Designing a minibinder against a DUF1444 family protein from Bacteroidales

Target sequence: MIDLKKVFPRLKETYSNDDPVTLEMQDGKTITLTEEDSPVMKPFAQNLTISYALDMGTHYQFVPNRDLSEELTIEMLHEAALENMIDEIADNIQAHGEPADVLMITNGGNYEAAMLIWNDIWSQIESVVGGELYVAVPARDVLYVAPKSNPDAIERLSNLIKRLFDEDENAQGLMVRHIYKRGESGWEVVASA

Starting binder: MSEEEYHKRVLRMFSLLEVVLGEFKNGKLDKLARAARKKAEPEKIISHYNDLKKDLNEEQKEILKELFKKNLDEVKDYLP

In silico complex, binder last:
């Protein structure tokens, strides 16, 4: 039984789960990876998906679809993951830069992009920037925010995304080139770098 | 094949690696994935591949090798 106190959200670039993959090992055994072996995935926004993982210390081990049951639902995983993430990061949230231009928000290096999932924090961030905002999550540990009132916001965010994808040889955990706005039904793409 | 199809194939392969190996906090799997997505020189991809192998047990190494053989023709002949 999965320990819900150890479950965390991992925001990922959306990919399709297709046909089973069969691996032929050196000893002649075969391993077949099917959709039951794939991570539980909850659609979140255009090209962004939430998976749920146990923090094993050195790595995250994803909860597979075969672990879902009447006793363990996606809703239970999501609720636990969100609570555990909030408990982990709430005292570590920092903002860097100028609120009228672009802020980079950090929270310890594991859950910056995943803050998009934390719906309740975003009204507070809107107050800090003075209104509606755009976000970019080009990597799992990167969250950029710019106010919509900044006429250069999209260009500024696009250039930051391009630096990570095209210029930074050491960037890890690259996700998406999209810029999102906060809409009534969630995050909506408004541009791409 | 198109750039979009190549990207989807690489993304799928590295997602499967994460299923089996987990998502490593030290970034070695991410660096390998990035090199593959950008079609880096085979030598650079192999360098990241070998660096990741240092953290794997023997079963994990074989899984990594077999997934690369199935998915990245450009480098499969250089794998030990």
């Amino acid at each position: 039984m999965i320990d819900l106190k150890k479950v965390f959200p991992r925001l990922k670039e959306t990919y399709s789960n297709d046909d089973p993959v069969t691996l032929e090992m050196q000893d002649g055994k075969t391993i077949t990876l099917t959709e039951e072996d794939s991570p539980v995935m909850k659609p979140f926004a255009q090209n962004l998906t939430i998976s749920y993982a146990l923090d094993m210390g050195t790595h995250y081990q994803f909860v597979p679809n075969r672990d879902l049951s009447e006793e363990l639902t996606i809703e239970m995983l999501h609720e636990a993951a969100l609570e555990n993430m909030i408990d982990e990061i709430a005292d570590n949230i920092q903002a860097h830069g100028e609120p009228a231009d672009v802020l980079m928000i950090t929270n310890g290096g594991n859950y910056e992009a995943a803050m998009l999932i934390w719906n309740d924090i975003w009204s507070q961030i809107e107050s800090v920037v003075g209104g509606e905002l755009y976000v970019a999550v080009p990597a799992r540990d990167v969250l950029y925010v710019a106010p919509k009132s900044n006429p250069d916001a999209i260009e500024r965010l696009s250039n930051l995304i391009k630096r990570l994808f095209d210029e930074d040889e050491n960037a890890q955990g690259l996700m998406v080139r999209h810029i999102y706005k906060r809409g009534e039904s969630g995050w909506e793409v408004v541009a791409s770098a | 094949m198109s750039e979009e199809e190549y990207h989807k194939r690489v993304l799928r392969m590295f997602s499967l690696l994460e299923v089996v190996l987990g998502e490593f906090k030290n970034g070695k799997l991410d660096k390998l994935a990035r090199a593959a997505r950008k079609k880096a020189e085979p030598e650079k991809i192999i360098s990241h591949y070998n660096d990741l192998k240092k953290d794997l047990n023997e079963e994990q190494k074989e899984i990594l090798k077999e997934l690369f053989k199935k998915n990245l023709d450009e480098v499969k002949d250089y794998l030990p």

Every structure and every effect on binding described here is a computed prediction, not a measurement.

1. What does R12S+E23R do to the starting binder? R12, in the first helix, hydrogen-bonds to the backbone of target D19, while E23, in the following loop, forms salt bridges with target R10 and R140. Predicted binding is unchanged, and the starting binder remains the working design. S12 rests against target Y15. R23 brings positive charge close to both arginines but keeps a backbone hydrogen bond with target Y60, which may matter more than the charge.

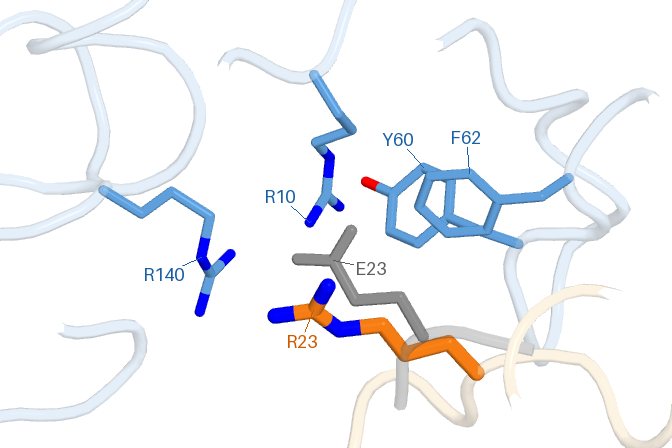
E23R near target R10, Y60, F62 and R140, with the old side chain gray, the new one orange and target residues blue. Throughout, dashed lines are the polar contacts of just the one model drawn; the discussion ignores those that don't recur across predictions.

2. How does F24P fare, in a loop position where phenylalanine lies against target H59? Predicted binding is improved, and this variant becomes the working design. P24 only grazes target T58 and H59, so added contact does not explain the gain. Proline restricts the backbone and may hold its neighbors, binder E23 and K25, ready to pair with the target's main chain.

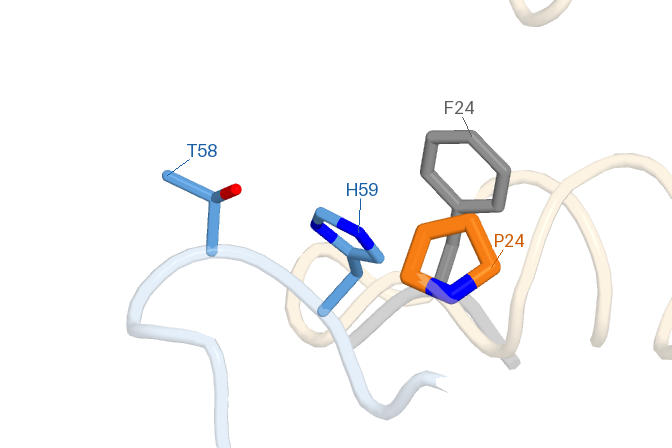
F24P beside target T58 and H59.

3. Do the charges altered by D30N+E66R matter? D30, in the second helix, forms a salt bridge with target R140, and E66, in the fourth, lies against target L23. The pair is predicted to be tolerated, and the working design stays as it is. N30 gives up the bridge and sits against target Q172 and G173. R66 still touches L23 and adds a hydrogen bond to the backbone of target E24. Either the charges contribute little or the effects cancel.

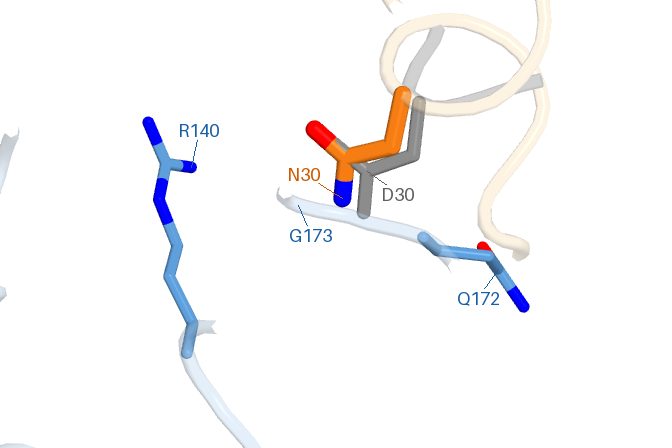
D30N with target R140, Q172 and G173.

4. What follows when R12L+E18V makes the first helix more hydrophobic? R12 bonds to the backbone of target D19, and E18 forms a salt bridge with target K12 and touches target F62. Predicted binding is sharply reduced, and the variant is dropped. The model finds no reliable placement for the binder, so there are no new contacts to interpret. Neither new side chain can make its predecessor's polar bond. Since position 12 accepted serine, suspicion leans toward E18V, but the two are not separated.

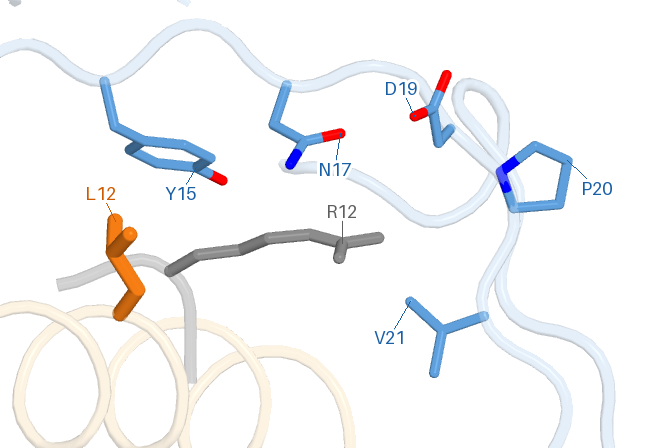
R12L, laid onto the earlier design's pose, near target Y15, D19 and V21.

5. What about the larger side chains of V19R+G22L? V19, in the first helix, packs against target S38 and P39, and loop residue G22 just brushes target H59, Y60 and Q61. This variant is predicted to be severely damaging and is discarded. Its position on the target is uncertain. Arginine may be too long or too charged for the valine's site, or the loop may need the small size and backbone freedom of glycine.

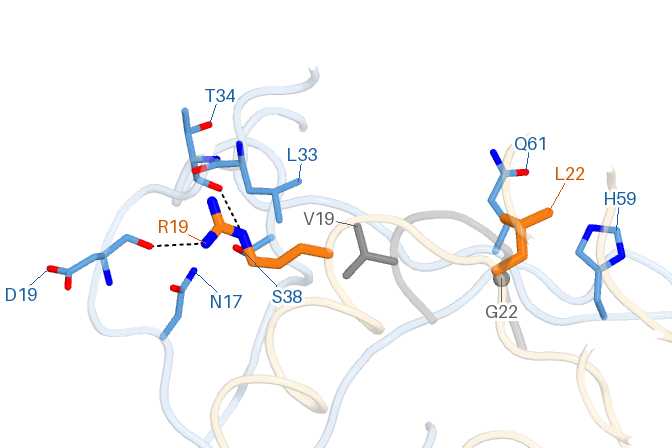
V19R+G22L amid target residues including L33, S38, H59 and Q61.

6. How does the fourth helix respond to I63V+L67Y, one side chain smaller and the other larger? I63 contacts target L23 and I31, and L67 also meets L23. Predicted binding is unchanged, so neither replacement is kept. V63 now leans on target M25, and Y67 stays on L23. Both still offer nonpolar surface to a hydrophobic patch, which seems to allow some variation in shape.

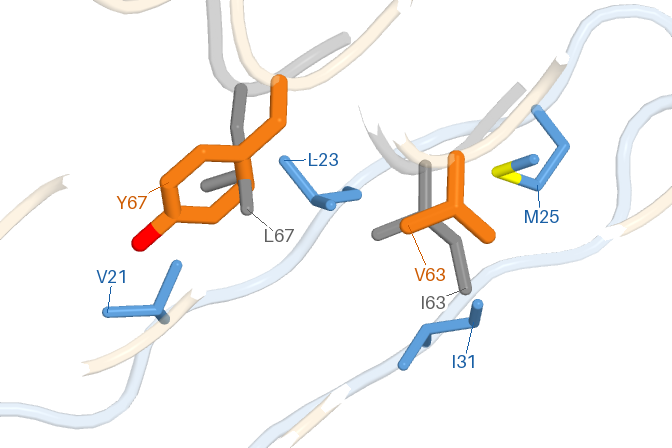
I63V+L67Y facing target V21, L23, M25 and I31.

7. What comes of introducing asparagines with S15N+E62N? S15, in the first helix, lies against target Y15. E62, in the fourth, touches target M25 and Q26 and bonds to the backbone of Q26. The combination is predicted to be advantageous, and both replacements enter the working design. N62 repeats the glutamate's contacts, whereas N15 stays on Y15 and adds a hydrogen bond to target K12. The longer reach of its amide is a plausible cause, though this variant alone cannot assign the credit.

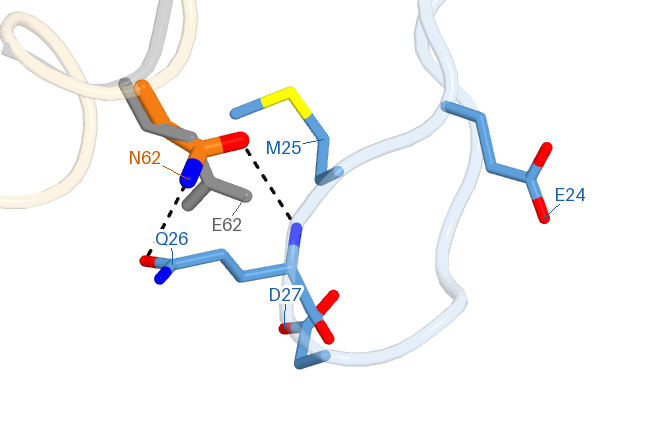
E62N beside target E24, M25, Q26 and D27.

8. Does the charge reversal E59K register, at a fourth-helix position that scarcely reaches target M25 and I31? It leaves predicted binding unchanged and is not carried forward. K59 makes only glancing contact with M25. A residue on the rim with no charged partner probably has little to gain or lose from its sign.

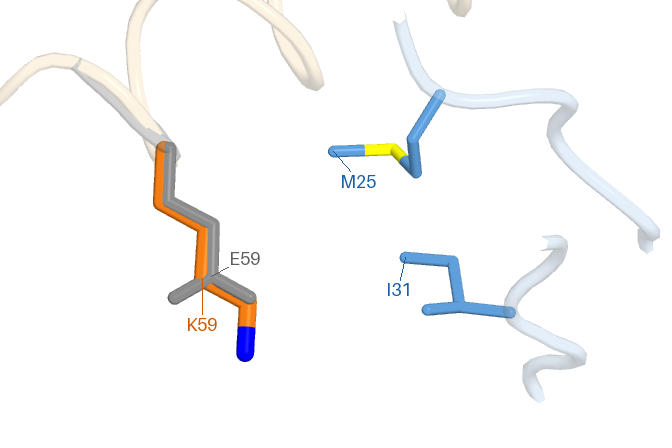
E59K near target M25 and I31.

9. What happens to the loop with G22T+E23F? G22 lightly touches target H59, Y60 and Q61, while E23 bridges to target R10 and R140 and lies against Y60 and F62. Predicted binding is reduced, and the working design stands. T22 packs against H59, and F23 keeps the backbone bond and aromatic neighbors but loses the salt bridges. An earlier variant lost those bridges at no net cost, so they are an incomplete explanation. A branched threonine may strain the loop, as suggested by the poor showing of the other variant lacking G22.

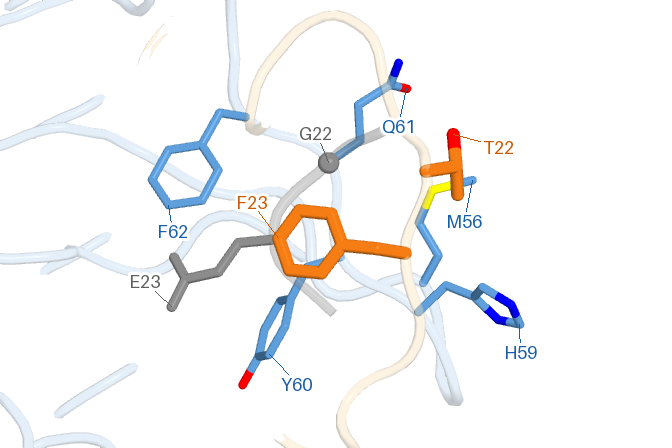
G22T+E23F, with the old binder laid onto the new pose, near target H59, Y60, Q61 and F62.

10. Can changes as conservative as L16I+V19T make a difference? In the first helix, L16 rests on target V21, and V19 on target D37 and P39. Predicted binding is improved, and the working design takes both. I16 still meets V21 and T19 still meets P39, so the contacts offer no clear reason. Isoleucine may fit more snugly, or threonine, similar in shape to valine but polar, may better suit a site near an aspartate.

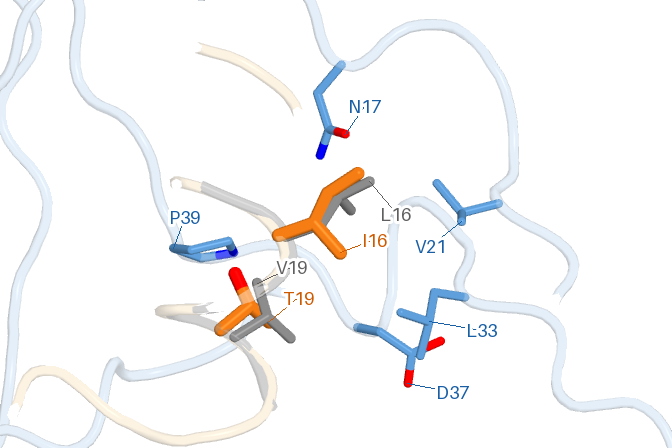
L16I+V19T with target V21, L33, D37 and P39.

11. What do the rings in K31H+N62Y bring? K31, in the second helix, touches target Q172, and N62 lies against target M25 and Q26. The variant is predicted to be tolerated but is not adopted. H31 and Y62 meet the same partners as before. These target loops appear to provide surfaces to rest on, without pockets that reward a ring.

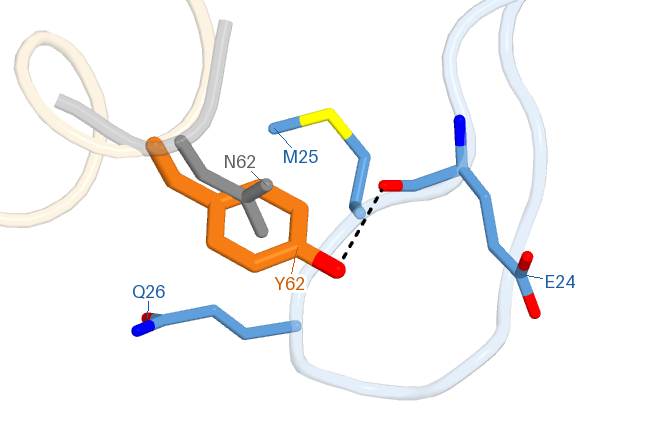
N62Y beside target E24, M25 and Q26.

12. How does R12K+N62E compare, with R12 bonded to the backbone of target D19 and N62 resting on target M25 and Q26? Predicted binding is unchanged, and so is the working design. K12 loses the hydrogen bond and only skims the target around Y15 and D19, while E62 keeps its neighbors and bonds to the backbone of Q26. Together with the serine variant, this suggests that the arginine's bond is dispensable.

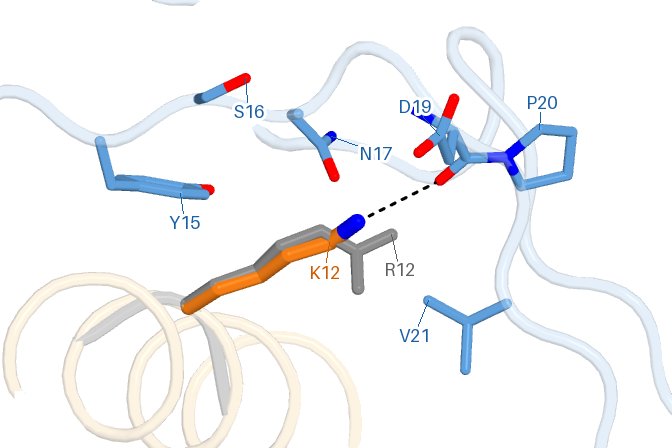
R12K near target Y15, S16, D19 and V21.

13. What is the effect of R34E in the second helix? R34 hydrogen-bonds to the backbone of target D168, E169 and A171 and packs against L174. The reversal is predicted to be tolerated, and the working design keeps its arginine. E34 lies against target Q172 and L174 and bonds to the backbone of L174, while binder K38 shifts its backbone bond from target F165 to D168. This loop apparently offers alternative partners, since a main chain has both donors and acceptors.

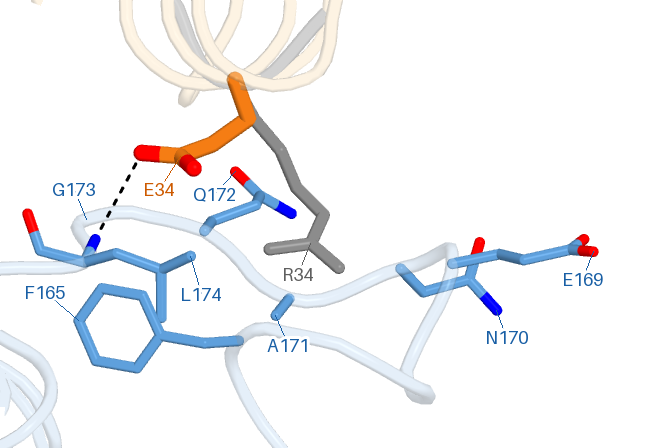
R34E along the target segment containing E169, A171, Q172 and L174.

14. Where does N15Q+P24A lead? N15 bonds to target K12 and packs against target Y15, and P24 hardly touches target T58 and H59. Predicted binding is greatly reduced, so N15 and P24 stay. Q15, longer by a methylene, remains on Y15 but misses the bond to K12. A24 makes the same faint contacts as proline without its backbone constraint. Lost hydrogen-bond geometry, a looser loop or both could be responsible.

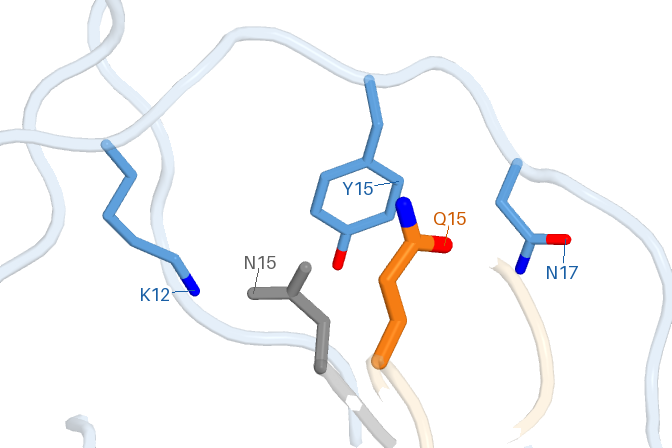
N15Q with target K12, Y15 and N17.

15. What should we expect from L11I+K25H? L11, in the first helix, packs against target E13 and Y15. Loop residue K25 forms a salt bridge with target D55, bonds to the backbone of G57 and pairs its main chain with T58. The pair is predicted to be damaging and is set aside. I11 keeps the leucine's partners. H25 retains the T58 pairing, but loses the G57 bond and makes only a hydrogen bond to D55. A shorter, mostly neutral histidine may serve this site poorly, although I11 could contribute too.

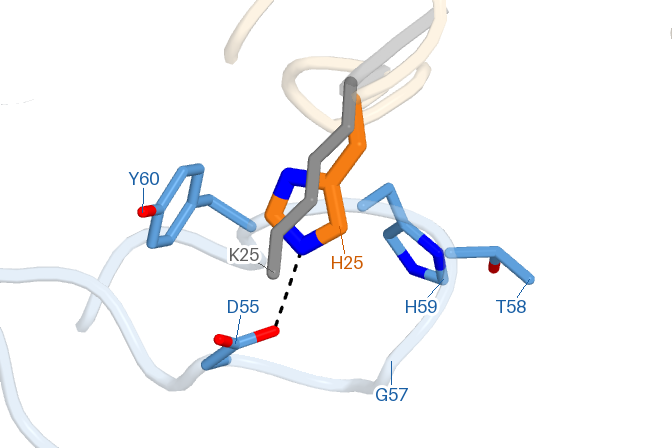
K25H near target D55, G57, T58 and Y60.

16. What does N62E do alone, restoring the original residue where asparagine touches target M25 and Q26? Predicted binding is unchanged, and N62 remains in the working design. E62 keeps those neighbors and bonds to the backbone of Q26. With position 62 apparently indifferent between the two, the earlier gain from S15N+E62N most likely came from N15.

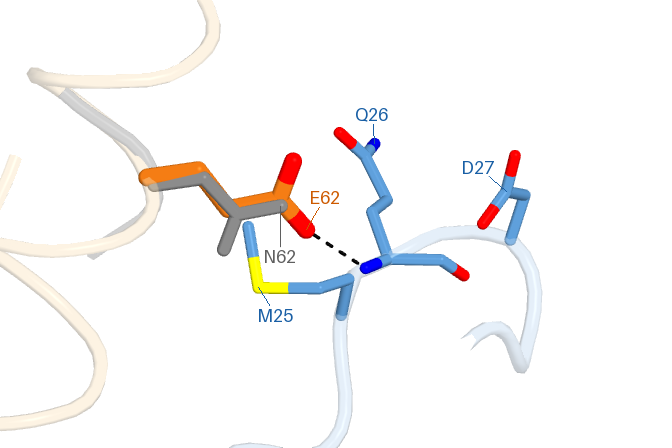
N62E beside target M25, Q26 and D27.

17. How does the fourth helix take I63F+L67K? I63 packs against target L23 and M25, and L67 against L23. Predicted binding is drastically reduced, and the variant is rejected. No dependable pose emerges. Because valine and tyrosine were accepted at these positions, the likely problems are a charged lysine against the hydrophobic patch, a phenylalanine too bulky for position 63, or both.

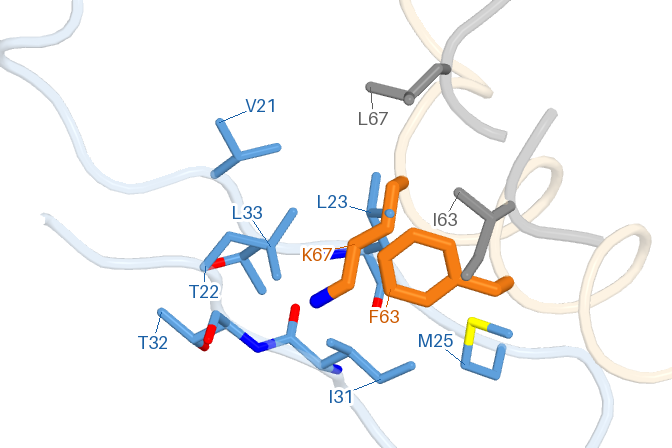
I63F+L67K, laid onto the earlier design's pose, facing target V21, L23, M25 and I31.

The best design overall carries S15N+L16I+V19T+F24P+E62N. Its predicted binding is greatly improved over the start, and its interface is modelled with confidence.

Final binder: MSEEEYHKRVLRMFNILETVLGEPKNGKLDKLARAARKKAEPEKIISHYNDLKKDLNEEQKNILKELFKKNLDEVKDYLP

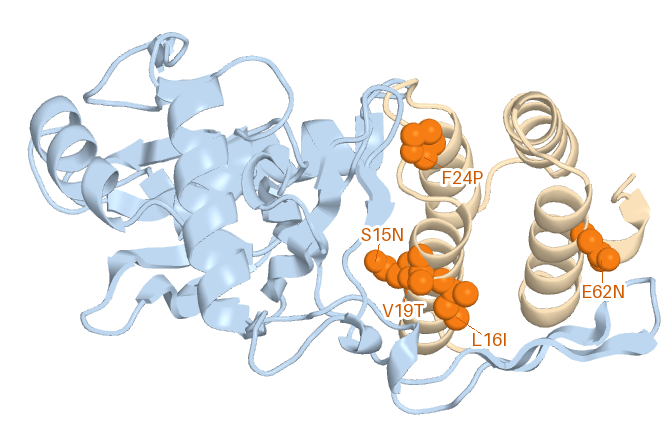
The final complex, with the target pale blue, the binder pale orange and side chains that differ from the start as orange spheres.

What, then, does this target want? Along the binder's first helix, the predictions favor asparagine at 15 and glutamate at 18, both reaching target K12. They also favor compact side chains against target V21 and P39, with I16 and T19 supported as a pair. In the loop they favor glycine at 22, proline at 24 and a lysine at 25 that reaches target D55, with the main chain at 23 and 25 bonded to target Y60 and T58. In the fourth helix they favor uncharged, largely nonpolar residues at 63 and 67 over target L23 and M25.

Binder positions 12, 30, 31, 34, 59, 62 and 66 accept at least some replacements, even where a salt bridge or hydrogen bond is lost. The predictions argue against making 12 and 18 hydrophobic together, enlarging G22, putting arginine at 19, exchanging N15 and P24 for glutamine and alanine, trading K25 for histidine, and combining phenylalanine at 63 with lysine at 67. Each of these warnings comes from paired replacements, so the blame on any single residue remains an inference.